Researcher: A valine on one strand of the target stands out at this site, with both helices of a 63-residue minibinder resting on it. The target is a VOC family protein from Pseudomonadota, possibly a single domain of it.

Target: MSAIFHLSFPVRDLEEAVRFYTTVLGGVAGRREDLWADVALFGAQLTLQYVPGDVLDPMPRSRHFGATVPWHDWEKLVESLADFVEPPRIDHRGTELEQAKAIVKDPSGNLIELKAYRDTRAVLGELAQ

Starting binder: QRLEFSPDFYDFLMENMRTAYADLEEFLREKGGGLTEEKKEALYANFFSFFLSNARAAYRAYQ

Modelled complex:
């Protein structure tokens, strides 16, 4: 199956959200309408929905999306981001289980978790390849 | 040299990049007053790296 993962979520200001996902995260802007916009990010199709009334404040930590990225890309991402709800940290330093984590807010408070593993085969098992 | 992208997709990406790059320039002009030139250069480099990565992923998904 060659599916493209799709995720849709509310934003409180469409222009602000599009700028965050394209400028800060380098996503590729797709279709754009008055009340929603598509951005290609992390190999997925994100749809930013202008529905400010659906934006939770505070956003529950269990409601997040994100990506596991190569370690060097994780370092660049945390260098370029601000507004962390979980500051960048590295767990299990010096072992094969070494992993990097961070959670950042977008301008609407949606949570984005960024992860990297020193050795993805040691942590992700068969899902790593 | 063989193109990594089709001409139509390449044109789409270049317009995307122009818009996003202009927004980054404006953001740094307005909010980057405490940043060193070295830090600003890193943020531009990171943007291009992220954009290229996302563009390649999007292109593969369309093929």
């Amino acid at each position: 199956m060659s599916a493209i993962f799709h995720l849709s979520f509310p934003v409180r200001d469409l222009e602000e959200a599009v700028r965050f996902y394209t400028t800060v995260l380098g996503g590729v802007a797709g279709r754009r309408e008055d009340l929603w916009a598509d951005v290609a990010l992390f190999g997925a199709q994100l749809t930013l929905q202008y529905v400010p009334g659906d934006v939770l404040d505070p956003m529950p930590r269990s409601r997040h999306f994100g990506a596991t990225v190569p370690w060097h890309d994780w370092e660049k991402l945390v260098e370029s981001l601000a507004d962390f709800v979980e500051p960048p940290r590295i767990d299990h330093r010096g072992t094969e289980l070494e992993q990097a984590k961070a959670i950042v807010k977008d301008p609407s408070g949606n949570l984005i978790e960024l992860k990297a593993y020193r050795d993805t085969r040691a942590v992700l098992g068969e899902l790593a390849q | 040299q063989r193109l990594e992208f089709s001409p139509d997709f390449y044109d789409f990406l270049m317009e995307n990049m122009r818009t996003a790059y202009a927004d980054l320039e404006e953001f740094l002009r307005e909010k980057g007053g405490g940043l060193t030139e070295e830090k600003k250069e890193a943020l531009y480099a990171n943007f291009f790296s992220f954009f290229l990565s996302n563009a390649r992923a999007a292109y593969r998904a369309y093929q």

Modeller: That valine is the target's V28. Every structure and outcome here is a computed prediction, with no laboratory measurement behind it. Each candidate is compared with the reference, the best design so far.

Researcher: If A20S and G34P go into the binder, is the complex more or less stable?

Modeller: Far less stable, by prediction, with no reliable pose. Binder A20, in the first helix, lies against target T22, and serine makes that contact more polar. Proline restricts a loop position with no steady target contact. Either could be responsible.

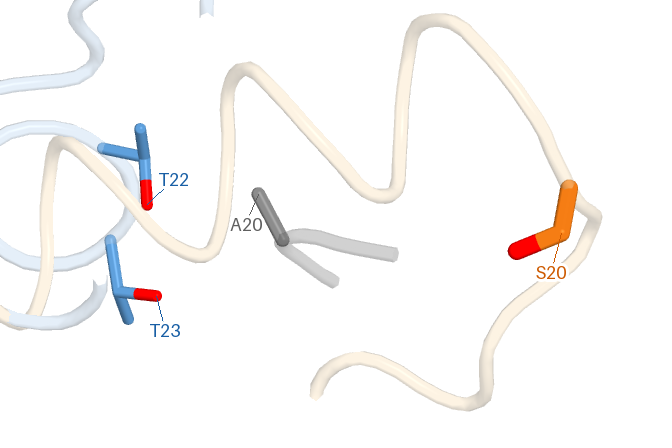
A20S is overlaid on the reference pose near target T22 and T23, with the old side chain gray, the new one orange and target residues blue. In every panel, a dashed line is a polar contact in that particular model; only those that persist from model to model count as bonds in the text.

Researcher: Does the F50R candidate bind more tightly or more loosely?

Modeller: Much more loosely, the prediction says. F50, in the binder's second helix, sits against target L25, K76, L77 and S80. With arginine the placement becomes uncertain, probably because a flexible, charged chain is a poor substitute for a ring on that largely nonpolar surface.

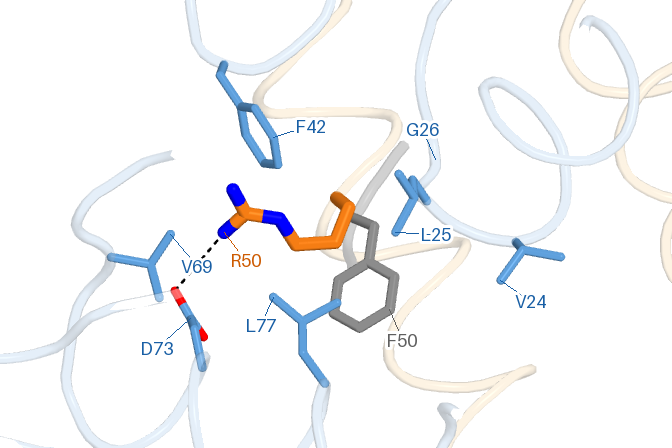
F50R is shown with target V24, L25, G26 and L77.

Researcher: Would dropping N46Q with N54I mean missing a better binder?

Modeller: No, predicted binding falls sharply, and no clear pose emerges. Binder N46 hydrogen-bonds to target K76, E79 and S80, and binder N54 to the backbone of target L25, G26 and F42. Glutamine may overreach, while isoleucine has no polar group to offer.

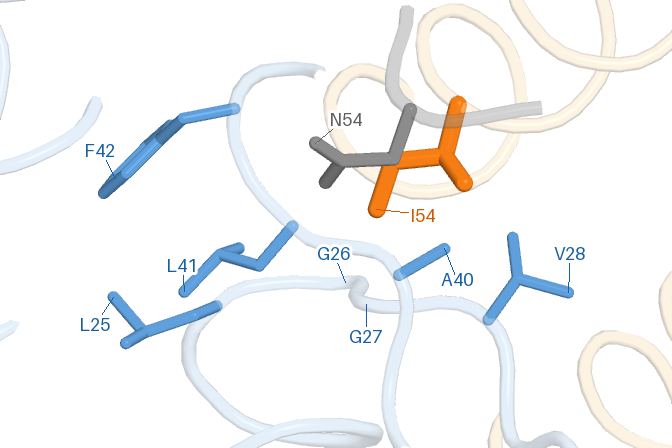
N54I is overlaid on the reference pose near target L25, G26, L41 and F42.

Researcher: What does A55L do to the complex's stability?

Modeller: It is predicted to lower it greatly. Binder A55 only grazes target V28, and with leucine the binder has no dependable placement. There may be too little room beside the valine.

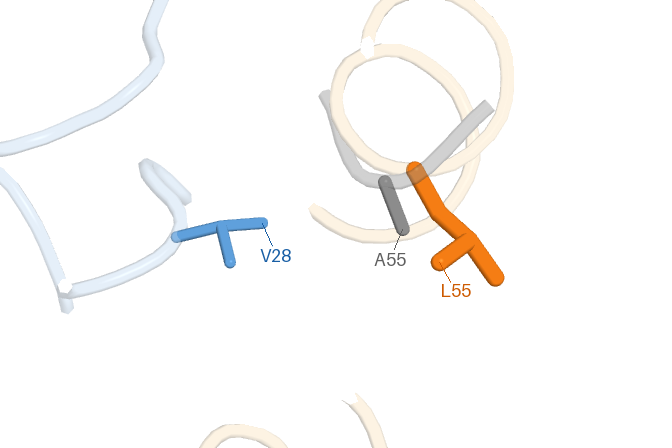
A55L is shown with target V28.

Researcher: Is binding tighter or looser with A20T and K39V?

Modeller: Far looser in the model, and the pose is unresolved. Threonine adds a branch against target T22. Valine removes the amine with which binder K39 can reach the backbone of target E79. Both replacements also favor helices less.

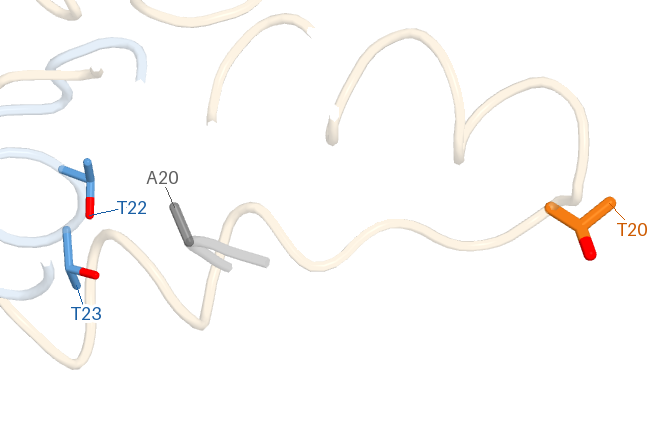
A20T is overlaid on the reference pose near target T22 and T23.

Researcher: Is L13M with N16D worth keeping?

Modeller: No, expected binding drops steeply, leaving no trustworthy pose. Both original residues cover target V28, and binder N16 also hydrogen-bonds to the backbone of target A29. Aspartate cannot donate such a bond and puts charge beside the valine, though methionine may contribute too.

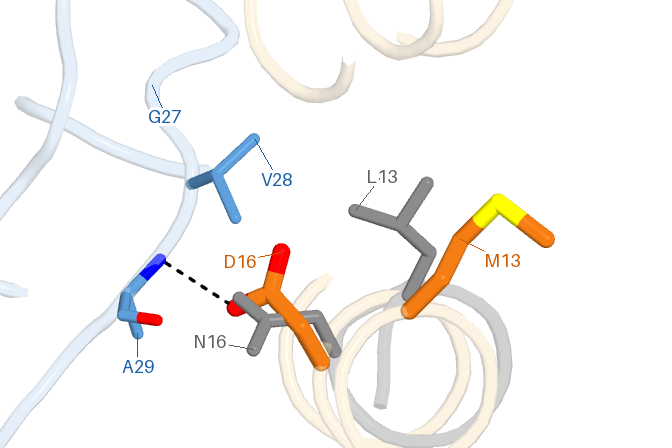
N16D and L13M are shown with target G27, V28 and A29.

Researcher: Would L13N and A55E make the complex more or less stable?

Modeller: Much less stable, as computed, with no settled arrangement. Binder L13 lies on target V28 and binder A55 borders it, so polar groups here plausibly spoil the valine's nonpolar surroundings.

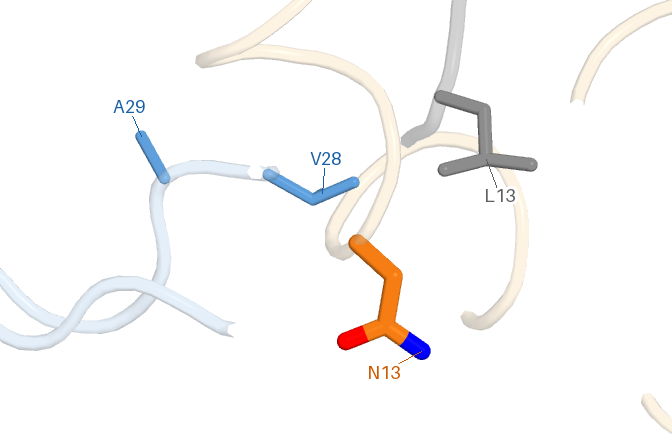
L13N is overlaid on the reference pose near target V28 and A29.

Researcher: How tightly does F50L with A55E bind, compared with the reference?

Modeller: More loosely, by prediction, and its placement is doubtful. Leucine stays hydrophobic but may cover less of target L25, K76 and L77 than the ring does. Glutamate beside target V28 could equally explain the decline.

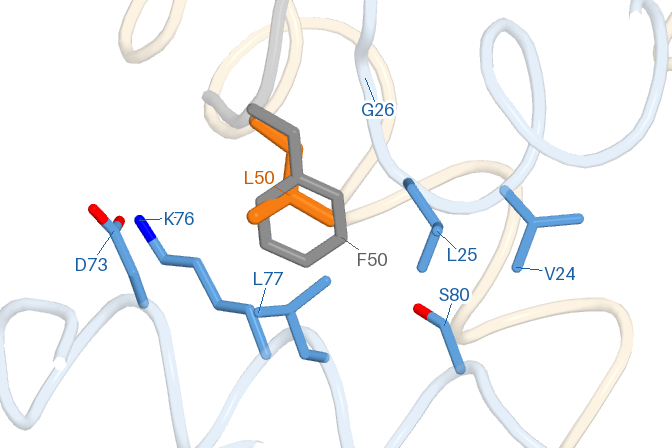
F50L is shown with target L25, K76, L77 and S80.

Researcher: If I leave out D23E, do I miss a better binder?

Modeller: No, predicted binding is about the same, so the reference stays. Binder D23 only brushes target R19 and T23. The longer glutamate forms a salt bridge with that arginine, but an ion pair at the rim may gain little over contact with water.

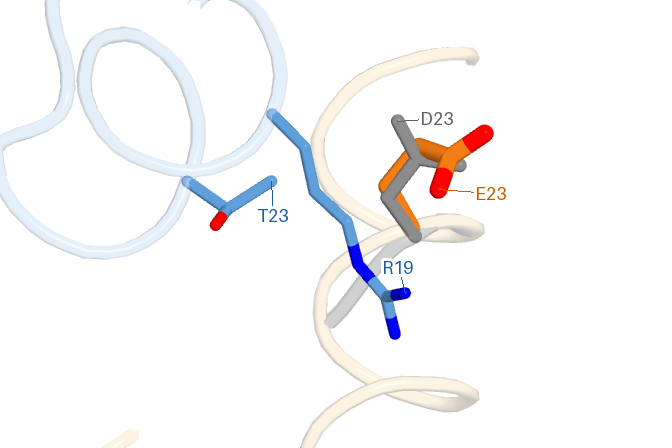
D23E is shown with target R19 and T23.

Researcher: With L43F and F50Q, does stability rise or fall?

Modeller: The computed stability falls a long way, and no convincing pose remains. Phenylalanine adds bulk where binder L43 meets target S80, while glutamine removes the ring from target K76 and L77. That fits the other results at binder position 50 without isolating the cause.

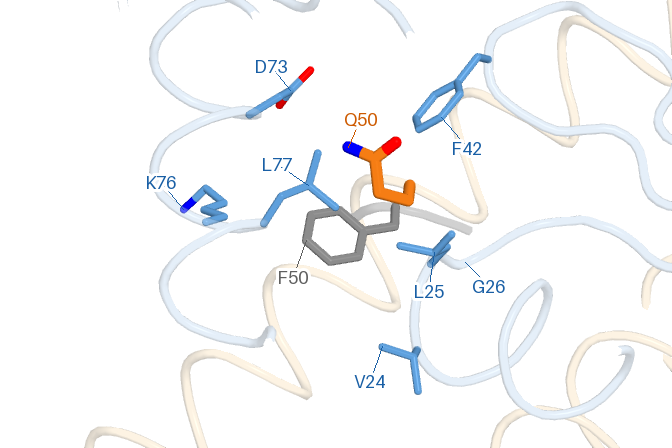
F50Q is shown with target L25, K76 and L77.

Researcher: Does S49G tighten or loosen binding?

Modeller: It loosens predicted binding greatly, and the pose becomes unreliable. Binder S49 hydrogen-bonds to target K76. Glycine gives up the hydroxyl and may also weaken the helix that presents binder N46 and F50.

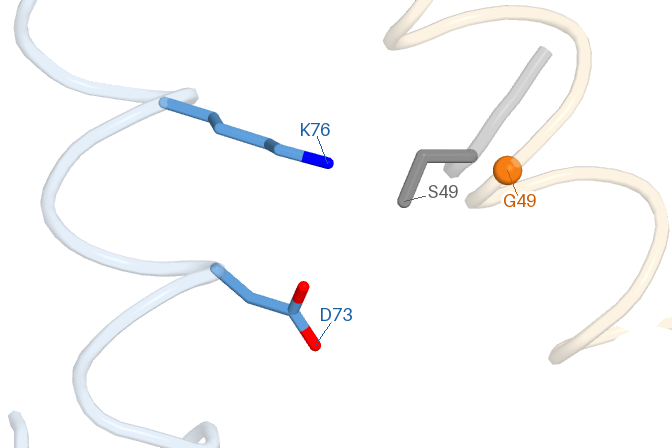
S49G is shown with target D73 and K76.

Researcher: Should N16K with K31T stay on the panel?

Modeller: Yes, it is predicted to bind better and becomes the reference. Like the asparagine, binder K16 lies on target V28 and A29 and hydrogen-bonds to the latter's backbone. Binder position 31 has no steady target contact before or after, and binder F12 leaves the valine. These contacts don't explain the gain.

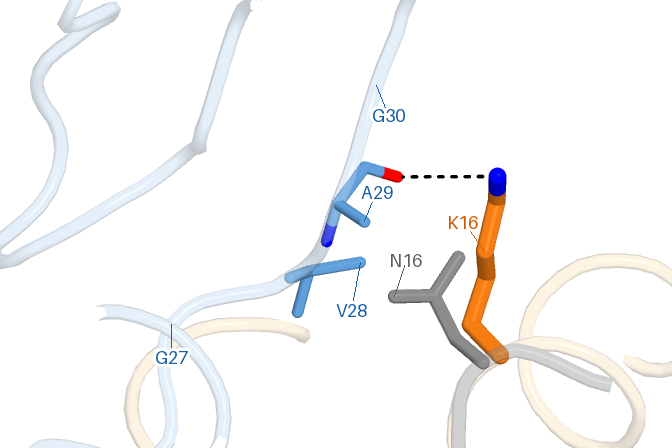
N16K is shown with target V28, A29 and G30.

Researcher: Is the complex more or less stable with A57T and A61L?

Modeller: More stable in the prediction, so both carry forward. Binder A57 hardly reaches target G43, whereas threonine contacts target A40, G43 and A44 and hydrogen-bonds to the glycine's backbone. Leucine keeps the contact with target I4 and adds Q45.

Binder A58 also meets target V28, and binder R60 engages target A3 and I4, although binder K16 loses its hydrogen bond. Together, the larger side chains seem to seat the end of the second helix more fully.

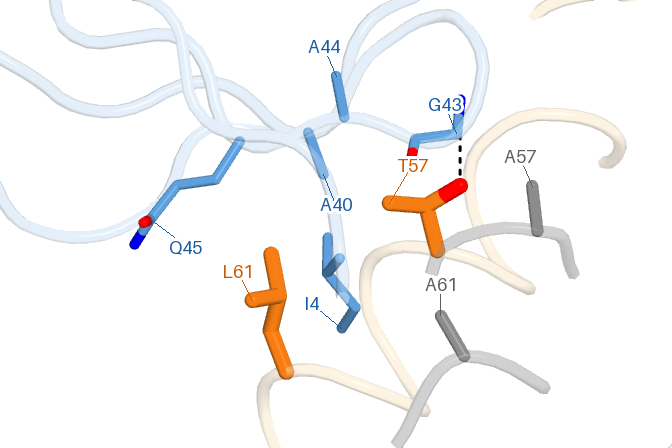
A57T and A61L are shown with target I4, A40, G43, A44 and Q45.

Researcher: Does L24H bind more tightly or more loosely?

Modeller: Far more loosely, as modelled. Histidine still touches target T23, as leucine does, but binder A20 loses target T22, while binder K16 gains a backbone bond to target G30. The rigid, polar ring may shift the first helix.

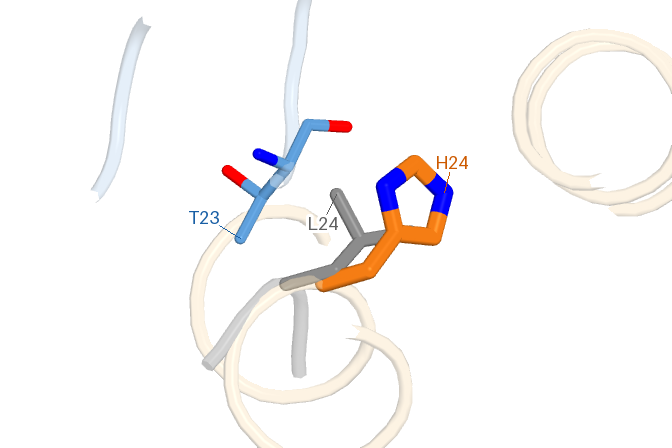
L24H is shown with target T23.

Researcher: Would I lose a better binder by dropping L43Q with F50R?

Modeller: No, predicted binding declines. Glutamine keeps leucine's contacts with target V24 and S80 and adds a bond to the serine's backbone. Arginine turns toward target V24, L25 and G26, hydrogen-bonding to the backbone of target T23 and V24, but abandons target K76 and L77. Binder T57 also loses its hydrogen bond. The new bonds apparently don't repay those losses.

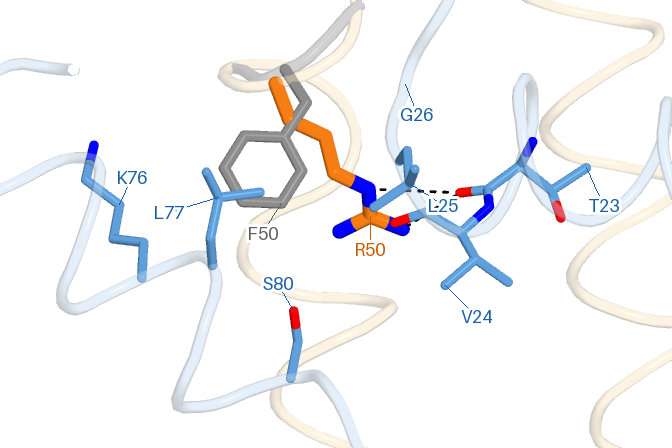
F50R is shown with target T23, V24, L25, G26, K76 and L77.

Researcher: Does L35Y leave the complex more or less stable?

Modeller: More stable, by prediction, and it joins the reference. Leucine in the binder's loop has no steady target contact, but tyrosine reaches target A82, probably extending the covered surface. Binder N54 also gains target A40. The improvement comes even though binder N46 loses its bonds to target E79 and S80, and binder F50 leaves target L25.

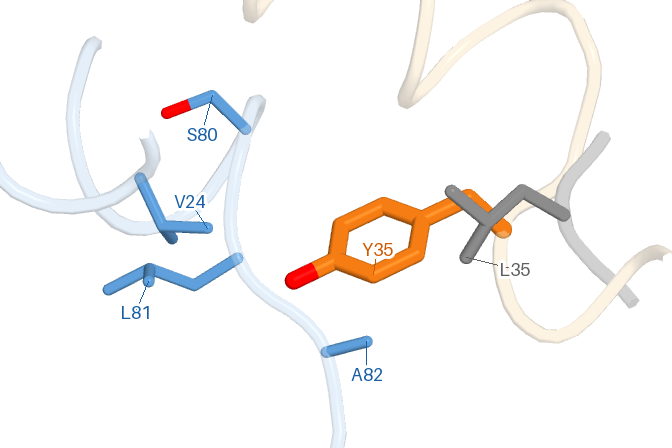
L35Y is shown with target S80, L81 and A82.

Researcher: Is K39Q with F50R a tighter or looser binder?

Modeller: Looser, in the model. Binder K39 hydrogen-bonds to the backbone of target V78, E79 and L81, where a helix ends and free carbonyls should suit an amine. Glutamine keeps only the bond to L81. Arginine again trades target K76 and L77 for the stretch from T23 to G26, and binder N46 loses its bond to target K76. Both replacements may weaken the hold on that helix.

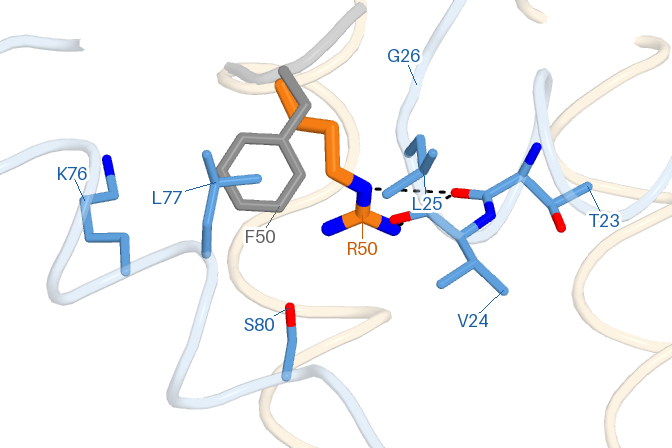
F50R is shown with target T23, V24, G26, K76, L77 and S80.

Researcher: Does A20V deserve a place on the panel?

Modeller: No, expected binding is much weaker. Alanine fits against target T22, yet the larger valine only skims target T22 and T23. Binder L13 and K16 both come off target V28, despite new contacts elsewhere. The branch probably displaces the first helix, consistent with a position that needs alanine's small size and helix preference.

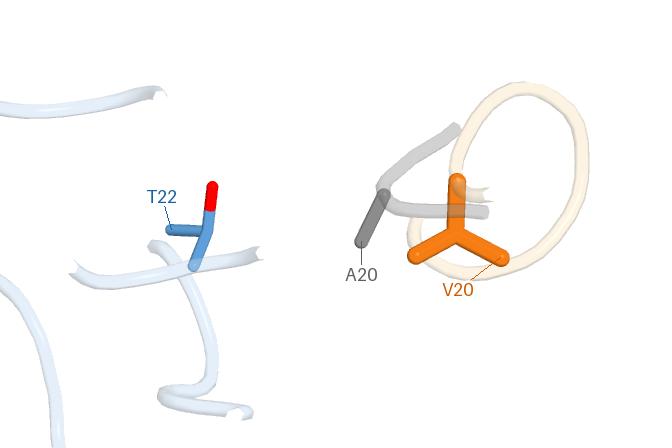
A20V is shown with target T22.

Researcher: What happens to stability with T57M and R60L?

Modeller: It drops greatly in the prediction. Methionine retains threonine's contacts with target A40, G43 and A44 and adds I4. Leucine, however, loses arginine's hydrogen bonds to the backbone of target S2 and A3 and scarcely reaches I4. That loss is a plausible cause, though the replacements aren't separated.

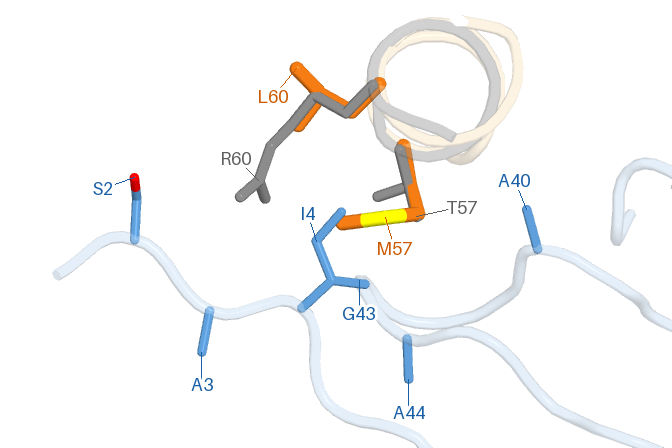
T57M and R60L are shown with target S2, A3, I4, A40, G43 and A44.

Researcher: Which design comes out best overall?

Modeller: The one carrying N16K, K31T, L35Y, A57T and A61L. It is predicted to bind far better than the start, with a confidently modelled interface.

Final binder: QRLEFSPDFYDFLMEKMRTAYADLEEFLRETGGGYTEEKKEALYANFFSFFLSNARTAYRLYQ

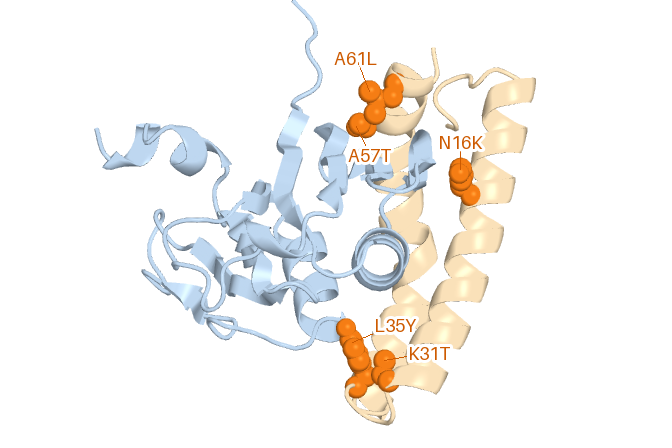
The final complex shows the target in pale blue, the binder in pale orange and side chains that differ from the start as orange spheres.

Researcher: What does this target want from a binder?

Modeller: The predictions favor nonpolar cover for target V28, from binder L13, F51, A58 and the stem of K16. Against target T22 and T23, they favor a small alanine at binder position 20 and leucine at 24. Around the target helix bearing K76 and L77, they favor phenylalanine at binder position 50 and serine at 49.

The favored design also meets exposed target backbone with hydrogen-bond donors, binder K39, N46, N54 and R60, though replacements there come only in pairs. It extends the interface with binder Y35 on target A82, and with binder T57 and L61 together near target G43 and I4.

The predictions argue against branching at binder position 20, histidine at 24, glycine at 49, bulk at 55 and giving up the ring at 50, even for new hydrogen bonds.